Nanobody swaps against a bacterial 16S rRNA methyltransferase

The starting design was a 114-residue nanobody (VHH): QVQLVESGGGLVQAGGSLRLSCAASGSISSFASYGWYRQAPGKQRELVAAINFRGKIYYADSVKGRFTLSRDNAKNTVYLQMNSLKPEDTAVYYCNVESGKSYWGQGTQVTVSS

Its target was a bacterial 16S rRNA (cytidine(1402)-2'-O)-methyltransferase, possibly just one domain of it: MPALVNSGLPNDRFVFEGFLPLKKGRQARLKLLSQEQRTIVLYVSPHKLNKTLEDIALYFGAARLISISREISKVFEETRRGTVQSILEHFTNHPAKGEIVLVISGASET

Modelled complex:
């Protein structure tokens, strides 16, 4: 829940998706989630982060607002907000470490 | 830093075709993503088609098989070929480029009459 609160995104209604499917059903799940109006929370392993962000940018749109929260140690946490494309560009140059929670804004224009 | 010029919209009968283009100029990242969105009156803006920096293409289910997105990297231009147009395709179409920042065209009207 800290990642959702720190995201700056609506947190009164949300969907906990957990981990995305690795292969079977992944595209269907991404298409379904792309239309979800509520805030979406995903867990992502650090070595899967860039692929996950690329898929979100493609299926949800590169302008979709997201938040990444990571716990590097018990003492240090980081939250980064932006469009999924801008965050992908960041992590392409700065490989992710630690446990990752990805929060995706709902499919509302507002 | 990035400017977008959209063209190709207009009025067309159902079953017809239009080709939208969006020319981008300025400083564009090699990681840039291009997309077409549309917004009908009273509706939320929706993603229609997108192409990422790897050349992978997405289409909304409502347009898949009828619309074709292509990109000319030398001209920094994306095209949306819209075939078999339906009245429900009527909307303002917006080009989007994500290159460090979010850049949006002013929109071009597509109207499909029955």
């Amino acid at each position: 829940m800290p990642a959702l609160v720190n995201s700056g995104l609506p947190n009164d209604r949300f969907v906990f998706e957990g981990f995305l499917p690795l292969k079977k059903g992944r595209q269907a799940r991404l298409k379904l989630l792309s239309q979800e109006q509520r805030t979406i929370v995903l867990y992502v392993s650090p070595h899967k982060l860039n692929k996950t962000l690329e898929d979100i940018a493609l299926y949800f749109g590169a302008a979709r607002l997201i938040s990444i929260s990571r716990e590097i140690s018990k003492v240090f946490e980081e939250t980064r907000r932006g469009t999924v494309q801008s965050i992908l560009e960041h992590f392409t140059n700065h490989p992710a470490k630690g446990e990752i929670v990805l929060v995706i804004s709902g499919a509302s224009e507002t | 830093q990035v400017q977008l010029v959209e063209s190709g919209g207009g009025l067309v009968q159902a079953g017809g075709s239009l080709r939208l283009s969006c020319a981008a100029s300025g400083s564009i990242s090699s990681f840039a993503s291009y997309g077409w969105y549309r917004q009908a009156p009273g509706k939320q803006r929706e993603l229609v088609a997108a192409i990422n920096f790897r050349g992978k293409i997405y289409y909304a289910d409502s347009v898949k098989g009828r619309f074709t997105l292509s990109r000319d990297n030398a001209k920094n231009t994306v095209y949306l070929q819209m075939n078999s147009l339906k009245p429900e395709d009527t909307a303002v179409y917006y080009c989007n480029v994500e290159s460090g920042k979010s850049y949006w065209g002013q929109g071009t009207q597509v109207t499909v009459s029955s």

All structures and outcomes here were computed, and none was confirmed by experiment. Numbering runs sequentially along each chain, not by an antibody scheme, and residues belong to the binder unless marked as the target's.

In the starting model, CDR2 lay against a target helix. F53 and R54 rested on target E54, with R54 forming a salt bridge. K56 touched target L58, close to the like charge of target K51, and Y58 covered target L58 and Y59. In CDR1, F31 leaned on target E89 and T92 in another helix and made a backbone hydrogen bond to target Q85. In CDR3, E98 sat against target A62, A63 and Q85. From the framework, Q44 met target S108, and D61 formed a salt bridge with target K31, which also lay near binder K64.

The first candidate, S33T+G100R, was predicted to weaken binding greatly. S33 had only grazed target A62 and Q85, and G100 target E89. Arginine could in principle pair with that glutamate, but the candidate had no reliable pose in which to check.

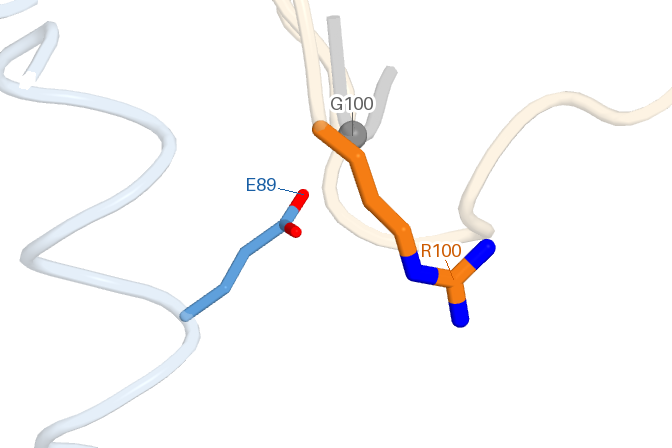
G100R overlaid on the earlier pose near target E89, with the old residue gray, the new one orange and the target blue. Here and below, any dashes link polar atoms that lie close in one sampled model; the text goes by what most predictions agree on, which may be fewer bonds.

Against the starting design, F31M+F53L was predicted to make a much poorer binder. Both aromatic rings gave way to nonaromatic side chains, one over target E89 and T92 and the other over target E54. The binder could not be placed with confidence, and neither swap could be blamed alone.

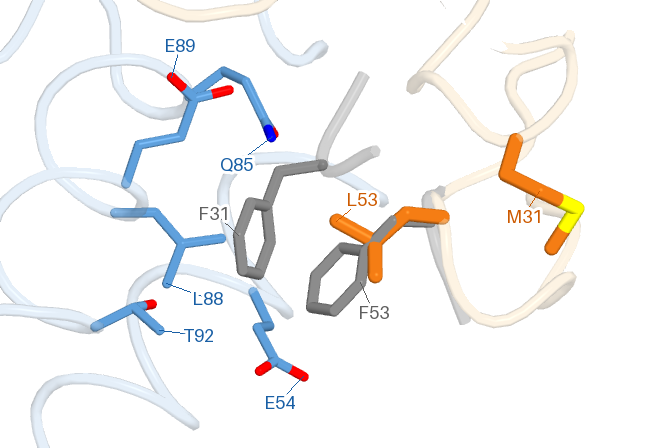
F31M+F53L overlaid on the earlier pose, with target E54, Q85, L88, E89 and T92.

With F31Y+F53Y+Y58W introduced, binding was expected to fall sharply. All three positions stayed aromatic, but two gained hydroxyls and the ring over target L58 and Y59 grew larger. No dependable pose emerged, so keeping aromatic character was apparently not enough.

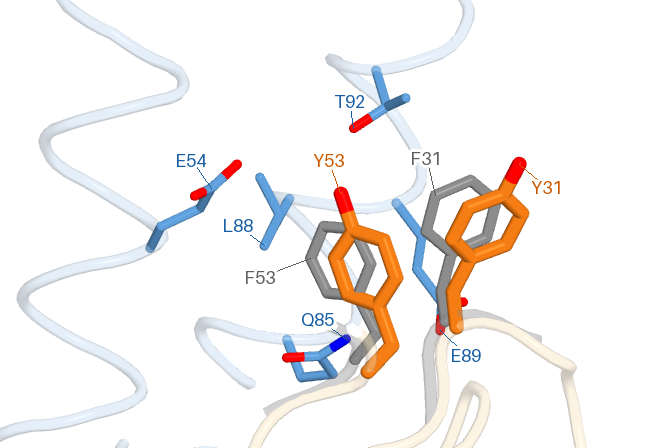
F31Y and F53Y overlaid on the earlier pose, with target E54, Q85, E89 and T92.

F31V+F53W appeared highly detrimental to modelled binding. Valine offered less reach toward target E89 and T92, while tryptophan added bulk beside target E54. Either might have spoiled the fit, but the pose was too uncertain to tell.

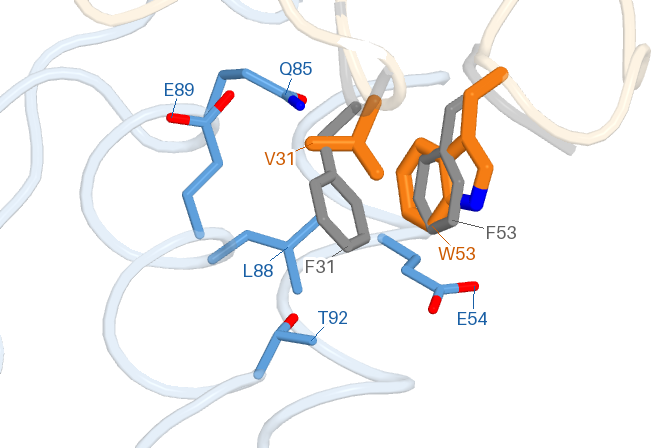
F31V+F53W with target E54, Q85, L88, E89 and T92.

F53S+K56R improved predicted binding and became the best design so far. R56 kept the contact with target L58 and remained near target K51, but added a salt bridge to target D55. S53 made no lasting contact where the phenyl ring had rested on target E54, and neighbouring N52 gained a hydrogen bond to that glutamate. Arginine's longer reach and broad charged group plausibly suited this acidic patch, and removing the ring may have made room for polar contacts, though the two effects were not separated.

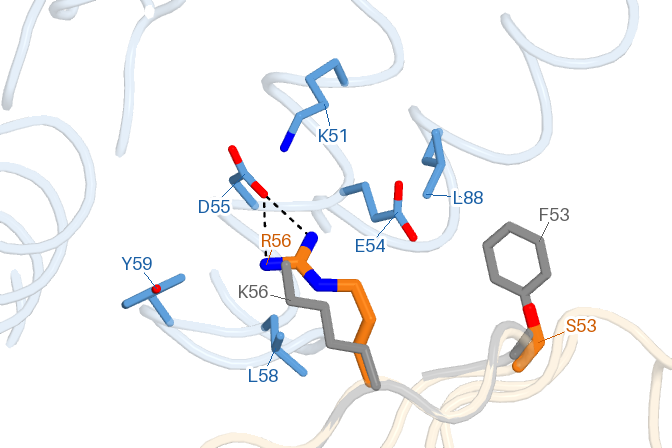
F53S+K56R with target K51, E54, D55, L58 and Y59.

Compared with this new best design, S33A+R54F was predicted to leave a far poorer binder. S33, which now rested on target Q85, lost its hydroxyl, and position 54 lost the charge that paired with target E54. Giving up that salt bridge seemed a likely cost, although there was no trustworthy pose to confirm it.

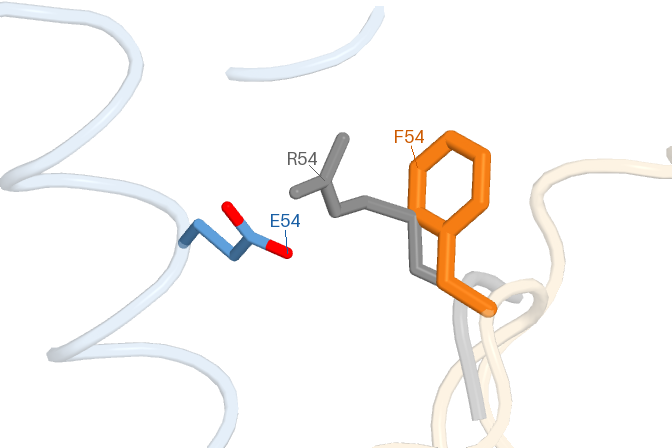
R54F overlaid on the earlier pose beside target E54.

When R54L+R56N was introduced, computed binding weakened greatly. The arginines had formed salt bridges with target E54 and D55, which neither leucine nor asparagine can do. The binder's placement became uncertain, consistent with CDR2 needing positive charge against this helix.

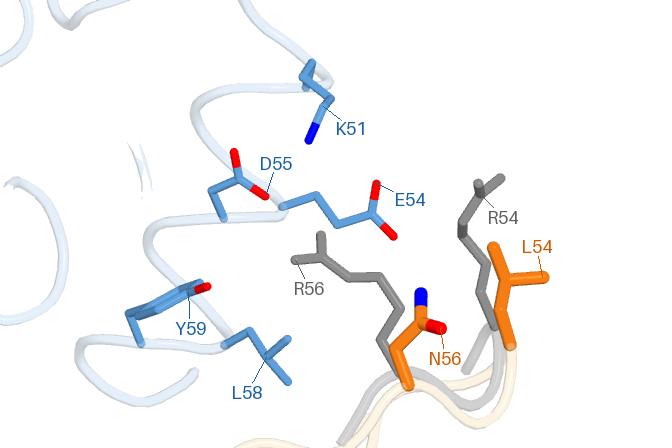
R54L+R56N overlaid on the earlier pose, with target K51, E54, D55 and L58.

F31Y+R56K+K101R appeared strongly detrimental to predicted binding. Y31 reproduced the contacts of phenylalanine, and position 101 had no persistent partner before or after. K56 still touched target L58 and lay near target K51, but the salt bridge to target D55 was gone. That loss suggested that lysine could not stand in for arginine here, though the other swaps may have contributed.

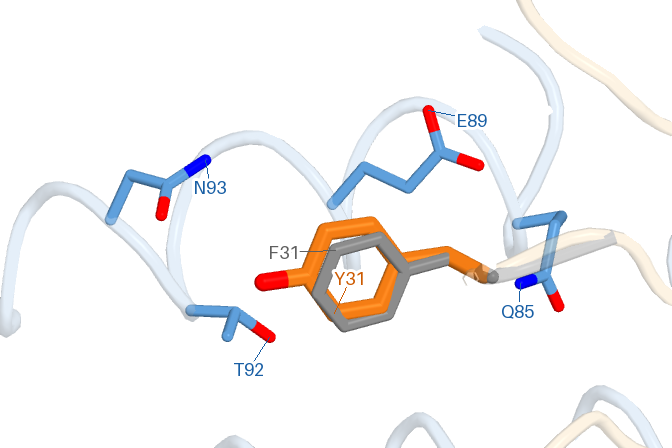
F31Y with target Q85, E89, T92 and N93.

S33N+R56K weakened predicted binding by a wide margin. It put a larger amide beside target Q85 and again removed the arginine that reached target D55. The result fitted a preference for R56, but without a settled pose the part played by N33 was unknown.

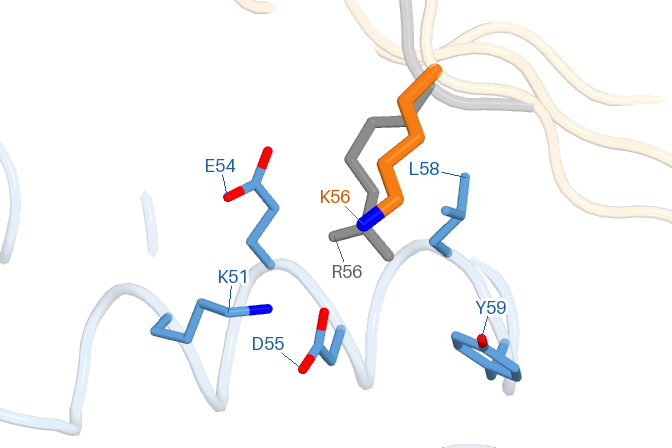
R56K overlaid on the earlier pose, with target K51, E54, D55 and L58.

Against the best design so far, R56Y+E98N was predicted to give a much poorer binder. Tyrosine could not keep the salt bridge to target D55. E98 had been lying on target A62, A63 and Q85 and by now hydrogen bonding to target T83, a distance the shorter asparagine might not span. The new contacts could not be reliably modelled.

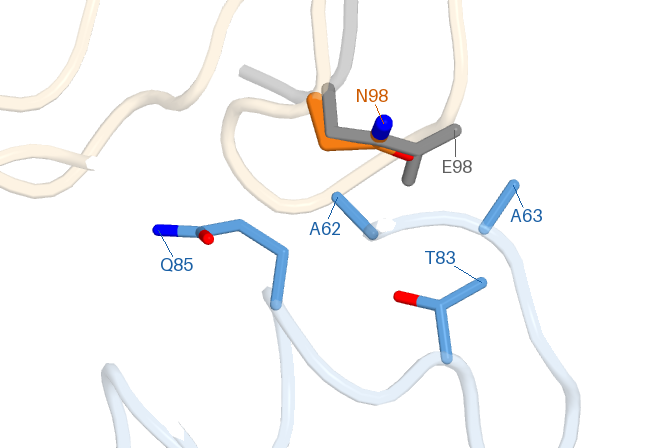
E98N with target A62, A63, T83 and Q85.

With S33E+I57V+Y58H in place, binding was expected to drop steeply. I57 had only brushed target L58, whereas Y58 had covered target L58 and Y59, where histidine would offer a smaller, more polar ring. E33 also brought negative charge toward an already acidic face. These remained possible causes, as no convincing pose was found.

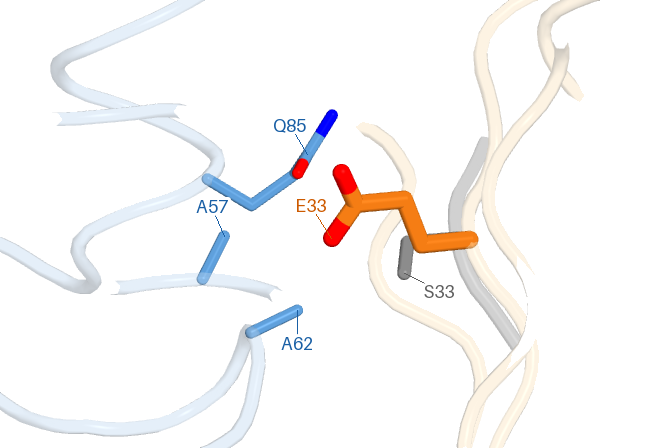
S33E overlaid on the earlier pose, with target A57, A62 and Q85.

F31Y+S33Y+Y58K looked severely detrimental to computed binding, and the pose was unresolved. Position 31 gained a hydroxyl, a large ring replaced the small serine at target Q85, and a charged chain replaced the ring on target L58 and Y59. Crowding and lost hydrophobic contact were both plausible.

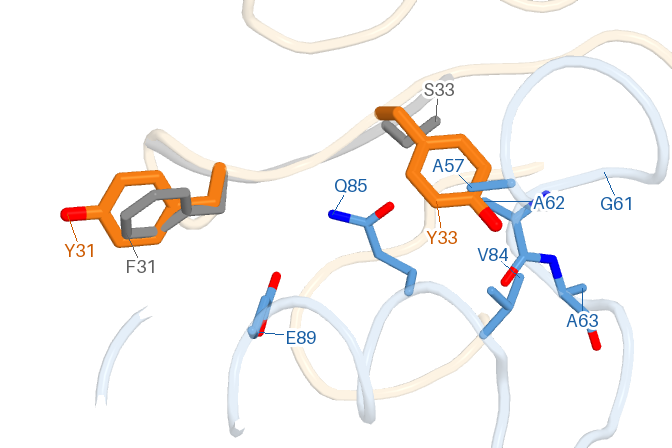
F31Y and S33Y overlaid on the earlier pose, with target A57, A62, Q85 and E89.

S29N+N96T greatly weakened modelled binding. S29 had made only glancing contact with target E89, as had N96 with target A63, yet the candidate had no well-defined placement. Those light contacts did not explain so large a loss.

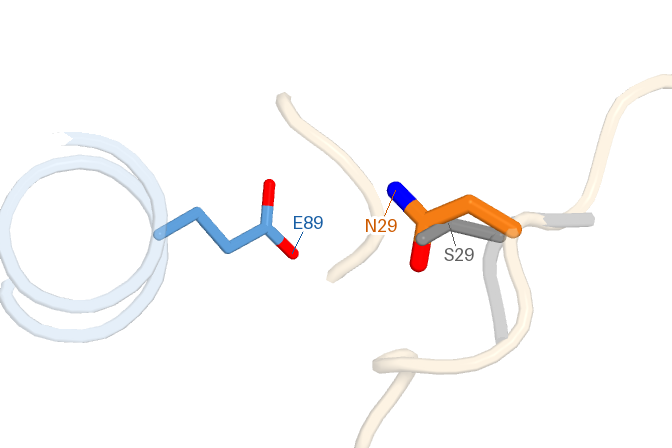
S29N overlaid on the earlier pose near target E89.

Relative to the best design so far, S33L+N96Y+E98V was predicted to leave a far poorer binder. Three polar residues around target A62, A63 and Q85 became more hydrophobic, and valine's side chain could not hydrogen bond to target T83 as E98 had. No firm pose resulted, hinting that this patch needed polar partners despite its alanines.

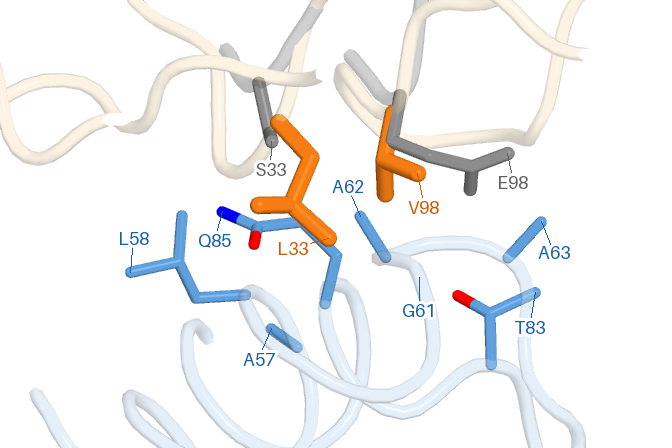
S33L and E98V overlaid on the earlier pose, with target A62, A63, T83 and Q85.

Once R56K+E98W was introduced, predicted binding fell heavily. Lysine had lacked the bridge to target D55 in earlier models, and tryptophan put a bulky ring where glutamate had fitted against target A62, A63 and T83. The pose was uncertain, and the two costs could not be told apart.

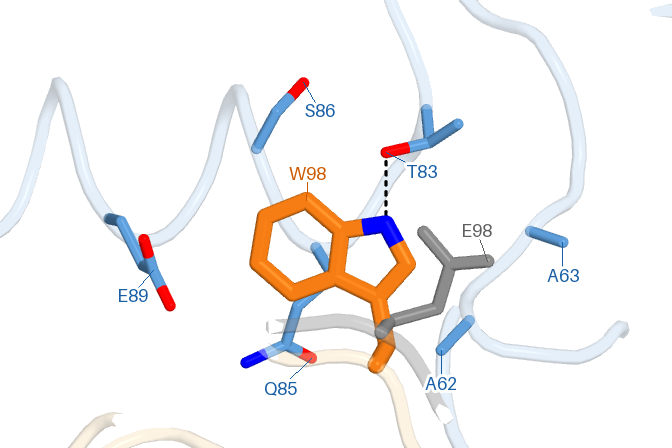
E98W with target A62, A63, T83, Q85, S86 and E89.

S33Y+Y58M+G100H appeared very detrimental to modelled binding, and the binder adopted a different pose. Whereas S33 had touched target Q85, Y33 lay on target E54, A57 and L58 and hydrogen bonded to the backbone of target E54. M58 kept target L58 but lost target Y59, and H100 found no stable partner. The large ring at 33 may have encouraged the shift, and its new contacts evidently did not offset what was lost.

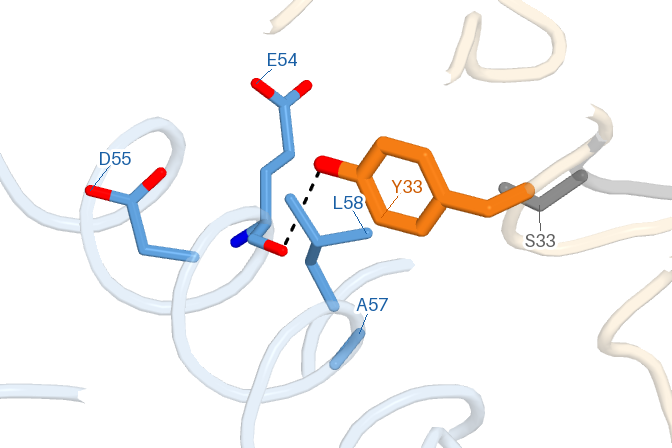
S33Y with target E54, D55, A57 and L58, the old binder overlaid on the new pose.

F31M+S33T+G100R greatly improved predicted binding and was carried forward as the best design so far. M31 preserved the backbone hydrogen bond to target Q85 and the contacts with target E89 and T92. T33, a methyl group larger than serine, nestled against target A62 and hydrogen bonded to target Q85. R100 only skimmed target S86, E89 and N93, without a salt bridge. Elsewhere, R56 gained contact with target E54, E98 settled against target T83, and S99 formed a backbone-to-backbone hydrogen bond with target S86.

The interface seemed to have tightened as a whole, and no single swap could take the credit. All three had appeared in losing candidates made from the starting design, so their value probably depended on being combined, on the revised CDR2, or on both.

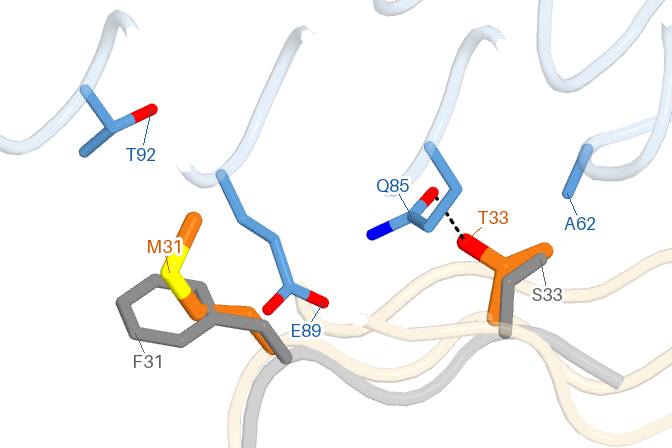
F31M and S33T with target A62, Q85, E89 and T92.

Against that design, Y58R+E98Y was predicted to make a much poorer binder. It put a charge in place of the ring on target L58 and Y59, and a ring in place of the glutamate bonded to target T83. Both changes plausibly disturbed well-matched contacts, though no credible pose showed how.

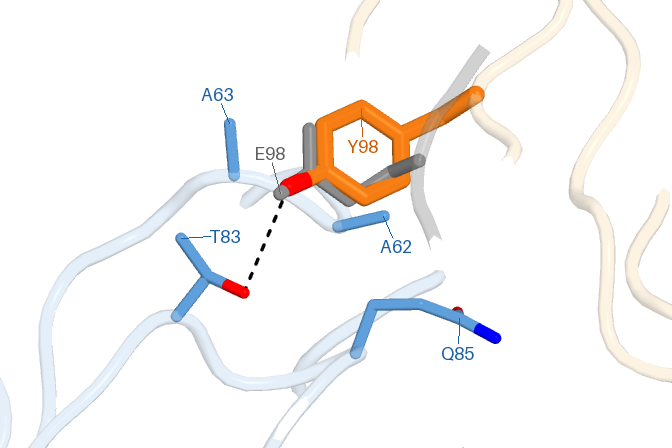
E98Y with target A62, A63, T83 and Q85.

The best design overall carried F31M+S33T+F53S+K56R+G100R, had a confidently modelled interface and was predicted to bind far better than the start: QVQLVESGGGLVQAGGSLRLSCAASGSISSMATYGWYRQAPGKQRELVAAINSRGRIYYADSVKGRFTLSRDNAKNTVYLQMNSLKPEDTAVYYCNVESRKSYWGQGTQVTVSS

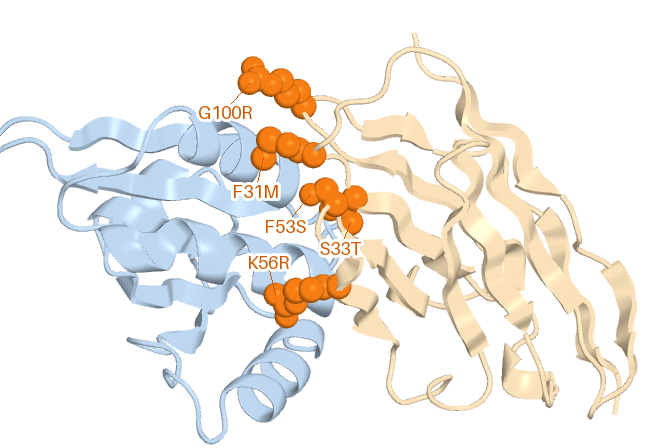
The whole final complex, with the target pale blue, the binder pale orange and the side chains that differ from the start as orange spheres.

For this target, the predictions favored arginines at binder positions 54 and 56 to pair with target E54 and D55, supported by a hydrogen bond from N52 and accompanied by a small serine at 53. They favored tyrosine at 58 over target L58 and Y59. Around target Q85, the preferred combination was a hydrophobic methionine at 31, a small hydrogen-bonding threonine at 33 and glutamate at 98 reaching target T83, with the S99 backbone meeting target S86. R100 belonged to that combination but made only light contact. Framework Q44 and D61 added polar contacts with target Q37 and K31, respectively, and were never varied.

The predictions disfavored candidates that removed either CDR2 arginine, even for lysine at 56, replaced Y58 or E98, or put a large side chain at 33. Because every candidate combined swaps, these preferences were inferred from groups of changes, and a swap that fared poorly in one setting could be part of a gain in another.